The target is a bacterial molybdopterin synthase catalytic subunit.

Target sequence: MIAEITRAKIDGWRFDLRAHPQPQAGAEVVFTGVVRDTEGGRRIGALVYEHYEGMAQKELEKLALGAAERFGILDLRCVHRVGVIPVHEAAIVVLVRSKHRAEGFAAASWFMDRLKEVVPIWKTGSREA

Starting nanobody, numbered sequentially along the chain: QVQLQESGGGLVQAGGSLRLSCAASGSTLSTNALGWYRQAPGKEREFVAAILINGNTYYADSVKGRFTISRDNAKNTVYLQMNSLKPEDTAVYYCAVHSSDVDRDSYWGQGTQVTVSS

Structure prediction before any mutation:
Amino acid sequence: MIAEITRAKIDGWRFDLRAHPQPQAGAEVVFTGVVRDTEGGRRIGALVYEHYEGMAQKELEKLALGAAERFGILDLRCVHRVGVIPVHEAAIVVLVRSKHRAEGFAAASWFMDRLKEVVPIWKTGSREA
Amino acid sequence: QVQLQESGGGLVQAGGSLRLSCAASGSTLSTNALGWYRQAPGKEREFVAAILINGNTYYADSVKGRFTISRDNAKNTVYLQMNSLKPEDTAVYYCAVHSSDVDRDSYWGQGTQVTVSS
Repeated sequence: MIAEITRAKIDGWRFDLRAHPQPQAGAEVVFTGVVRDTEGGRRIGALVYEHYEGMAQKELEKLALGAAERFGILDLRCVHRVGVIPVHEAAIVVLVRSKHRAEGFAAASWFMDRLKEVVPIWKTGSREA
Repeated sequence: QVQLQESGGGLVQAGGSLRLSCAASGSTLSTNALGWYRQAPGKEREFVAAILINGNTYYADSVKGRFTISRDNAKNTVYLQMNSLKPEDTAVYYCAVHSSDVDRDSYWGQGTQVTVSS
């Protein structure tokens, strides 16, 4: 598993992104996208994410592999949650492992920017606080 | 500041067609993923169609084969062609700039009513 989409809670590294050892890594960069208590200037209790089933998984994996090739990192693994995601819970966790930190940060940032452009995962609304 | 304005809604008989338009200002559509959503009374807003920056299109199962999303970047406008309309398509339709980022706000239009009578 290089990328996964799930409705389950993903906080606390439940999906064990480090299950595949990477002994060459000198750096790990972890990004956690956490639901904030506001959206569009309004207080909320949850965000709602949906995805285009099948294709979202495929495009997310393609993007993860593309980040590894583009930046020369060792790997990028991620899990994205969909459905109703309460405030303070994680919507996405990304693990980048690289020999040195510079390419790790660059890959993580690029991956997140590109995700919104090419992967069919999106917010469909929010819930009141 | 992005502003979205929907138009083209109205009352139509079942089996008929409508074309919705969404004009954007303050942003270019070529640099944003765009979508159409709808909300029927007493129901949650649901996904209808999206067109991503790479040009790929996606549709909810309930509208596949009947609805077509497109965009005209020169006019900064996204369209939803709705054919073979059914009473269950009755809803307020919203245009949105898609954002998957938890740290960015989404931009939504004010909505346009579509009513399909039997």

All structures and binding effects described here are computed predictions, not measurements.

## Round 1: D101→V

The binder's D101, in CDR3, forms a salt bridge with target K116 and a backbone hydrogen bond to target K123. The change to valine is predicted to weaken the interaction greatly and is dropped. No reliable binding arrangement emerges. Valine cannot pair with a lysine, so the lost salt bridge is a likely cause.

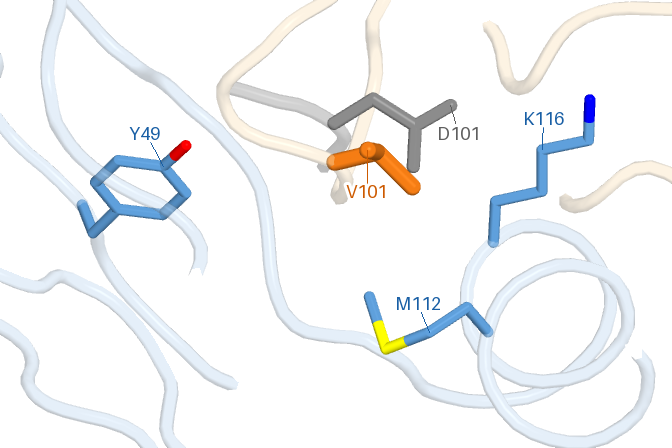
D101→V is shown with target Y49, M112 and K116, with the old side chain in gray, the new one in orange and target residues in blue. Throughout, dashed lines are the polar contacts of just the one model drawn; the description keeps to bonds found in a majority of the models.

## Round 2: L52→M and Y58→S

In the binder's CDR2, L52 rests on target V118 and P120, and Y58 lies against target Y52, M55 and P120. The binder bearing both changes falls far below the starting design in the prediction and cannot be placed on the target with confidence. Serine removes an aromatic ring and methionine is more flexible than leucine, so either could loosen this largely nonpolar patch.

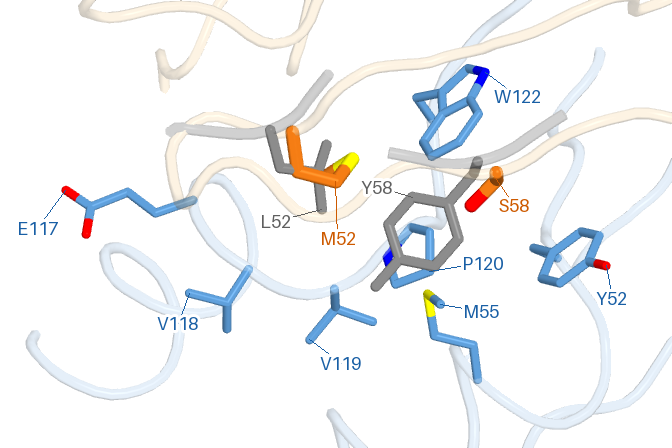
L52→M and Y58→S are shown with target Y52, M55, V118, P120 and W122.

## Round 3: S99→K and D101→M

The binder's S99, in CDR3, makes a backbone-to-backbone hydrogen bond with target K123, while D101 pairs with target K116 and also bonds to K123. With these changes, the binder is expected to bind far less tightly, and again no dependable complex results. Removing an acid and adding a base near the target's lysines is probably unfavorable, though the two effects cannot be separated.

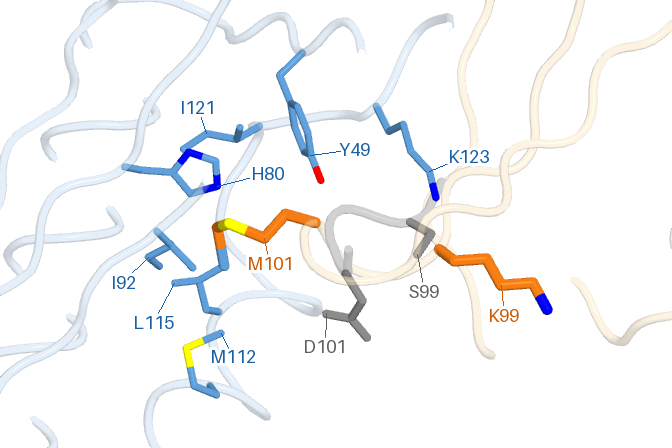
S99→K and D101→M are shown with target Y49, M112, L115, I121 and K123.

## Round 4: V102→D

The binder's V102, in CDR3, sits against target G33 and V34. Aspartate here is predicted to weaken the interaction severely, leaving the binder's position uncertain. A charged group is costly to remove from water, and this nonpolar spot probably offers too little in return. The starting design remains the best design so far.

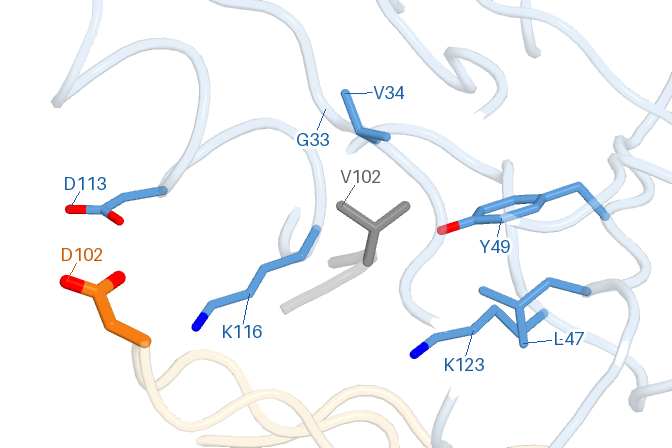
V102→D, laid onto the earlier design's pose, is shown with target G33, V34, L47 and Y49.

## Round 5: R104→D

The binder's R104, in CDR3, makes a backbone hydrogen bond to target K123 and holds its positive charge close to target K116. The binder bearing R104→D far outperforms the starting design in the prediction, and the change is carried forward.

D104 keeps the backbone bond and forms a salt bridge with K116. Turning repulsion into attraction is the likely source of the gain. Elsewhere, binder D103 gains a salt bridge with target R36 and binder Y59 a backbone hydrogen bond to target Y52, while binder S100 no longer leans on K116.

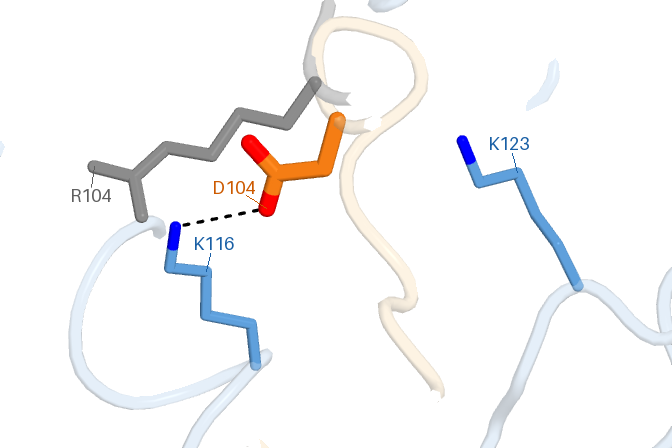
R104→D is shown with target K116 and K123.

## Round 6: Y58→W and H98→N

The binder's Y58 covers target Y52, M55 and P120, and H98, in CDR3, rests on target W122. With both changes, the binder is expected to bind much less tightly, so neither is kept.

W58 retains the tyrosine's contacts and also reaches W122, whereas N98 leaves W122 and hydrogen bonds to the backbone of target K123. Binder N54 loses its backbone bond with target E117. The bulkier ring may displace CDR2, or asparagine may be a poor cover for W122.

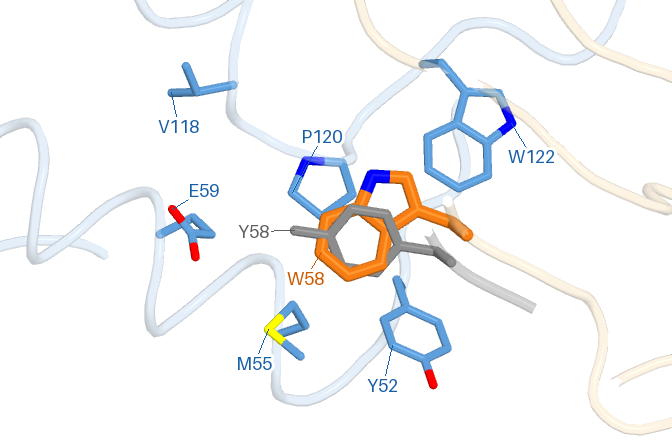
Y58→W is shown with target Y52, M55, P120 and W122.

## Round 7: S100→Y

The binder's S100, in CDR3, makes a backbone hydrogen bond to target Y49. Tyrosine leaves the predicted interaction about as strong as before and is not adopted.

Y100 keeps that bond, hydrogen bonds to target H80, and fits against target Y49, M112, L115, K116 and I121. However, binder I53 loses its backbone bond with target E117, and binder Y37 loses contact with target T124. These losses may offset the added packing.

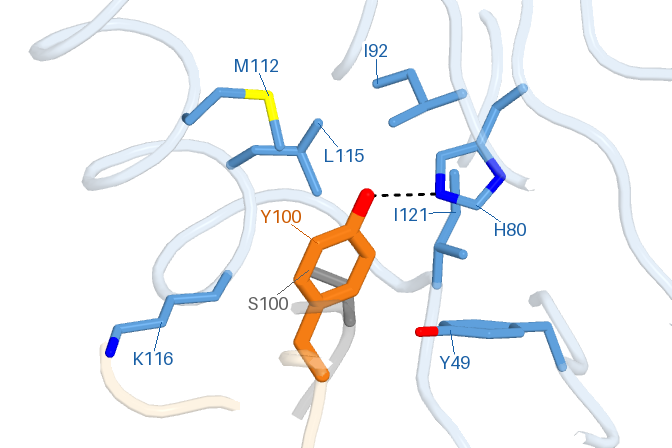
S100→Y is shown with target Y49, H80, M112, L115, K116 and I121.

## Round 8: D103→E and S106→P

In the binder's CDR3, D103 forms a salt bridge with target R36, and S106 hydrogen bonds to target E39 through both backbone and side chain. The binder bearing these changes is predicted to underperform the best design so far.

E103 only grazes R36 despite keeping its charge, which suggests that side-chain length matters. P106 touches E39 but has neither a hydroxyl nor a backbone NH to donate a hydrogen bond. Either loss could explain the decline.

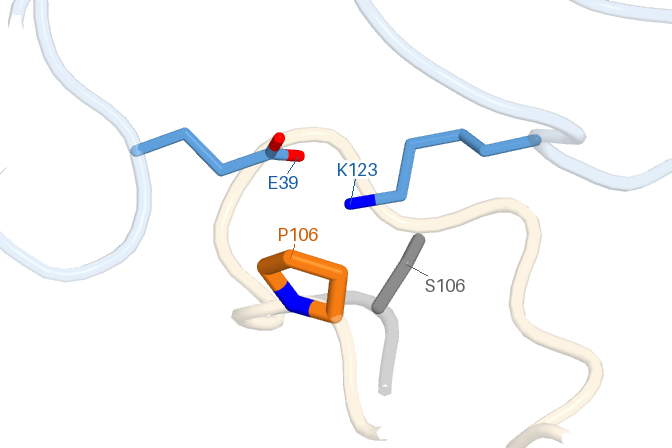
S106→P is shown with target E39 and K123.

## Round 9: V102→Q

In the best design so far, the binder's V102 nestles against target G33, V34 and Y49. With glutamine, the binder is expected to bind less tightly. Q102 stays on G33 and gains a backbone hydrogen bond to target R36, but leaves V34 and Y49. Together with the aspartate result, this suggests that the site prefers a compact nonpolar side chain, and valine stays.

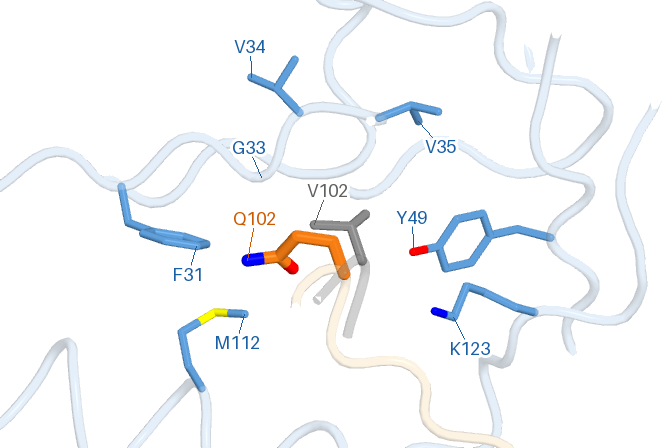
V102→Q is shown with target G33, V34 and Y49.

## Round 10: A50→Q and D104→N

The binder's A50, in CDR2, touches target W122, and D104 pairs with target K116 while its backbone bonds to target K123. These changes are predicted to weaken the interaction greatly and are discarded.

Q50 still touches W122, and N104 keeps the backbone bond but not the salt bridge. Binder N54 and S99 also lose their backbone bonds with target E117 and K123, respectively. Both the missing charge and crowding by the larger glutamine are plausible causes.

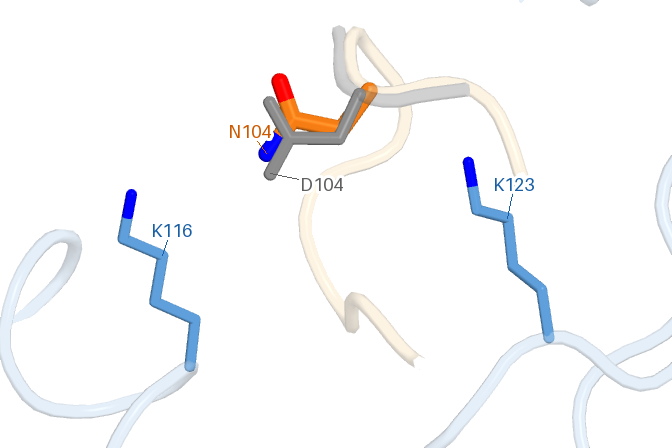
D104→N is shown with target K116 and K123.

## Round 11: Y58→F

This change removes only the hydroxyl from the binder's Y58, whose ring lies on target Y52, M55 and P120. The resulting binder underperforms the best design so far in the prediction. F58 touches the same residues, although binder L52 loses contact with target W122. The hydroxyl appears to matter, but the contacts do not show why.

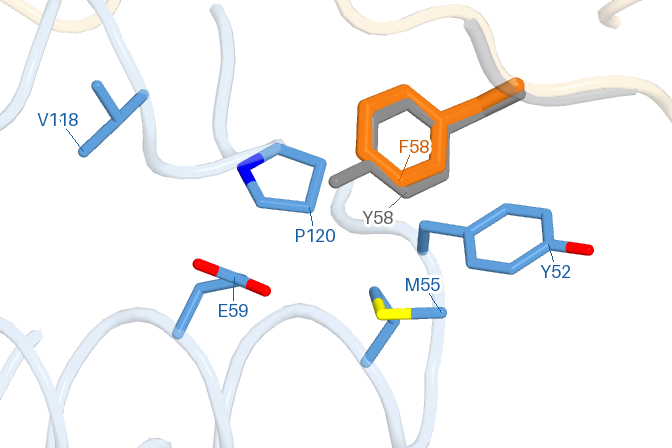
Y58→F is shown with target Y52, M55, E59 and P120.

## Round 12: N54→A and S99→A

The binder's N54, in CDR2, rests on target V118 and bonds backbone to backbone with target E117. Binder S99 makes the same kind of bond with target K123. With both alanines, the binder is expected to bind far less tightly.

A54 keeps its backbone bond but leaves V118, and A99 hardly reaches K123. The salt bridge to target R36 passes from binder D103 to D105. Side chains may help to position the backbone for bonding, although neither change is tested alone.

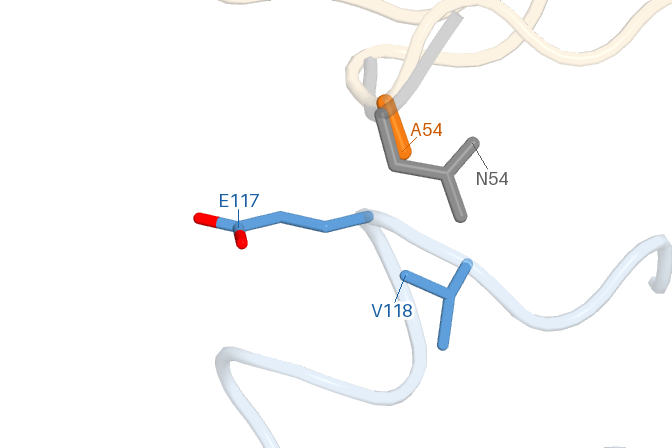
N54→A is shown with target E117 and V118.

## Round 13: D104→S

The binder's D104 holds target K116 by a salt bridge and target K123 by a backbone hydrogen bond. Serine is predicted to weaken the interaction, so aspartate is retained.

S104 preserves only the backbone bond. A new salt bridge between binder E44 and target R127 evidently does not compensate, and binder D105 takes over from D103 at target R36. This single change suggests that the negative charge at 104 is useful in itself, beyond the removal of arginine.

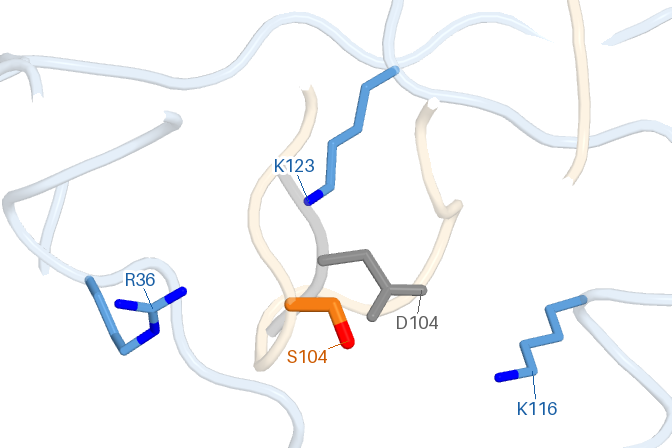
D104→S is shown with target R36, K116 and K123.

## Round 14: Y58→N and D104→Q

The binder's Y58 lies on target Y52, M55 and P120, while D104 engages target K116 and K123. The binder bearing both changes is predicted to fall far short of the best design so far, with no trustworthy placement on the target. Losing the aromatic ring and the charge together probably undermines both CDR2 and CDR3.

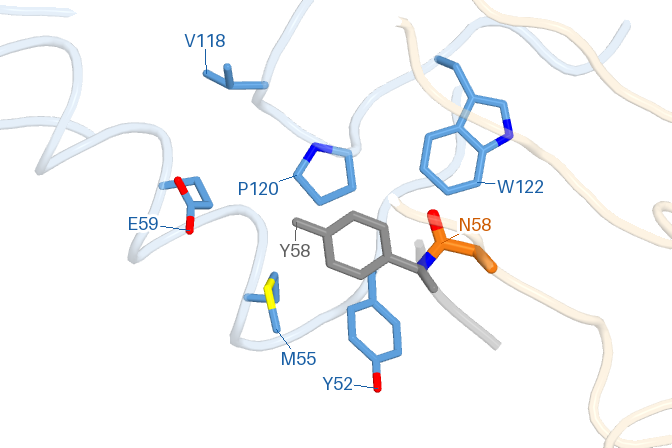
Y58→N is shown with target Y52, M55, P120 and W122.

## Round 15: H98→L and S106→T

In the binder's CDR3, H98 rests on target W122, and S106 hydrogen bonds to target E39. With these changes, the binder is expected to bind much more tightly, and both are carried forward alongside R104→D.

L98 stays on W122, while T106 gives up the bonds to E39 and settles against target T124. Binder Y37 moves from T124 to a hydrogen bond with target E50, and binder V102 shifts from target G33 to L47. Leucine may suit the tryptophan ring better than the more polar histidine, and threonine adds a methyl group for packing. The gain cannot be assigned to either change alone.

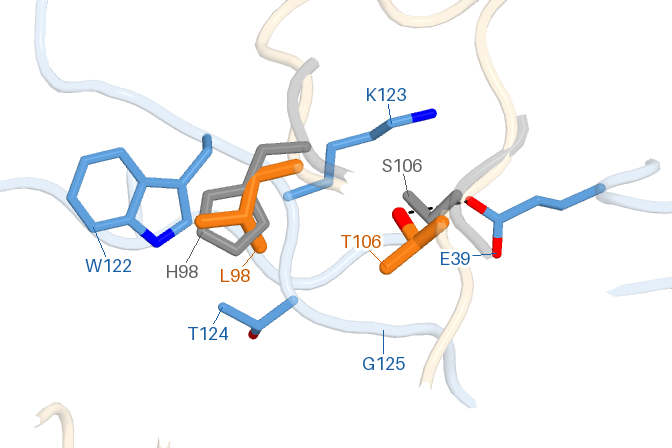
H98→L and S106→T are shown with target E39, W122 and T124.

## Round 16: Y58→R

The binder's Y58 still spans target Y52, M55 and P120. Arginine is predicted to weaken the interaction greatly and is not kept. R58 reaches Y52 and M55 but not P120, and binder L52 loses contact with target V119. A flexible, charged side chain probably cannot match the flat surface that tyrosine presents to this patch.

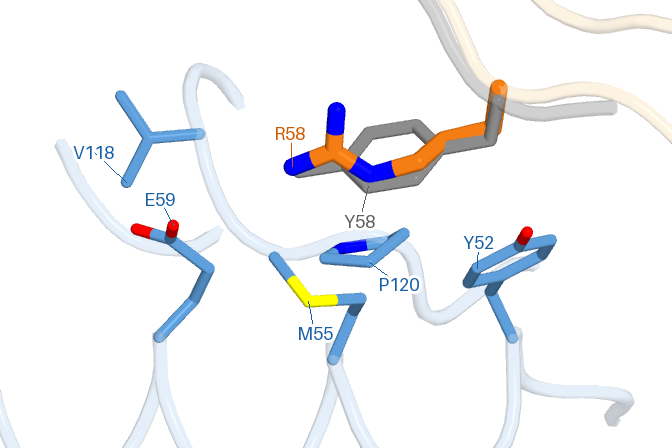
Y58→R is shown with target Y52, M55 and P120.

## Round 17: I53→M and D104→P

The binder's I53, in CDR2, lies against target K116 and E117 and bonds to the backbone of E117. Binder D104 pairs with K116 and bonds to target K123. The binder bearing both changes underperforms the best design so far in the prediction.

Both backbone bonds survive, but M53 no longer touches K116 and P104 cannot form a salt bridge. Binder D101 takes up the pairing with K116, which may soften the loss. The share due to each change is unknown.

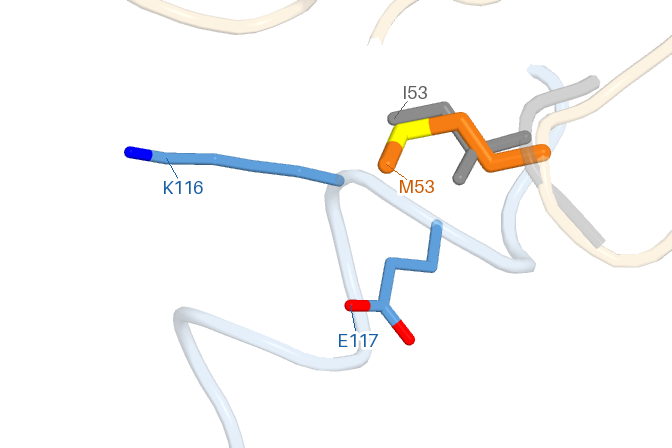
I53→M and D104→P are shown with target K116 and E117.

## Round 18: S100→V

The binder's S100 meets target Y49 through a backbone hydrogen bond. With valine, the binder is expected to bind about as tightly, and serine stays. V100 keeps the bond and adds contacts with target H80, L115, K116 and I121. As with tyrosine, the extra packing brings no clear predicted benefit, and here no lost contact explains why.

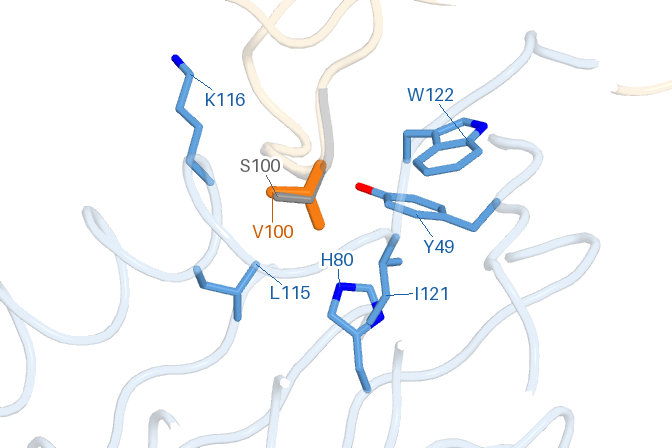
S100→V is shown with target Y49, H80, L115, K116 and I121.

## The final design

The best design overall comes from round 15 and carries H98→L, R104→D and S106→T. It is predicted to bind far better than the starting nanobody, and its interface is modelled with confidence.

Final sequence: QVQLQESGGGLVQAGGSLRLSCAASGSTLSTNALGWYRQAPGKEREFVAAILINGNTYYADSVKGRFTISRDNAKNTVYLQMNSLKPEDTAVYYCAVLSSDVDDDTYWGQGTQVTVSS

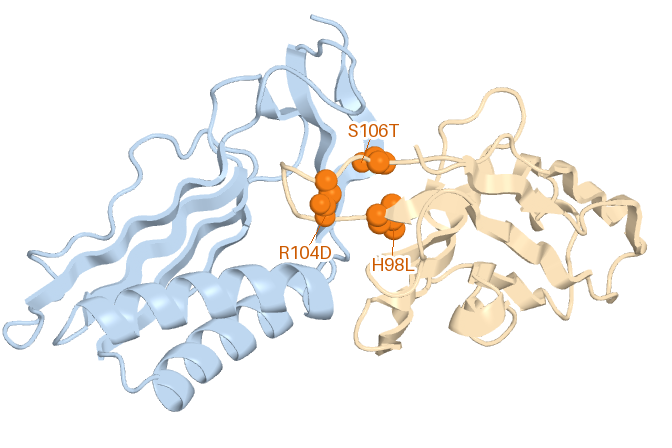
The final complex is shown with the target in pale blue, the binder in pale orange and the side chains that differ from the start as orange spheres.

## What this target wants from a binder

The predictions favor a CDR3 that bonds through its backbone to target K123 and Y49 and presents acids to nearby basic residues. The clearest preference is for aspartate at binder position 104, facing target K116. Aspartate is also favored at 101, and at 103 it pairs with target R36. Acids do not suit every position, however: 102 favors nonpolar valine over both aspartate and glutamine.

On the target strand that carries W122 and T124, the predictions favor binder L98 and T106 as a pair. Binder F47 and A50 also cover W122, W108 meets T124, and Y37 hydrogen bonds to target E50 and W122.

In CDR2, the predictions favor tyrosine at 58, against target Y52, M55 and P120, where even phenylalanine falls short. Binder L52 covers target V118 to P120, and I53 and N54 bond to the backbone of target E117, though these positions are tested only in combined changes.

The predictions argue against a positive or neutral residue at 104, a polar one at 102, loss of the acid at 101 and replacement of Y58. Position 100 tolerates serine, valine or tyrosine, and its added contacts do not by themselves improve predicted binding.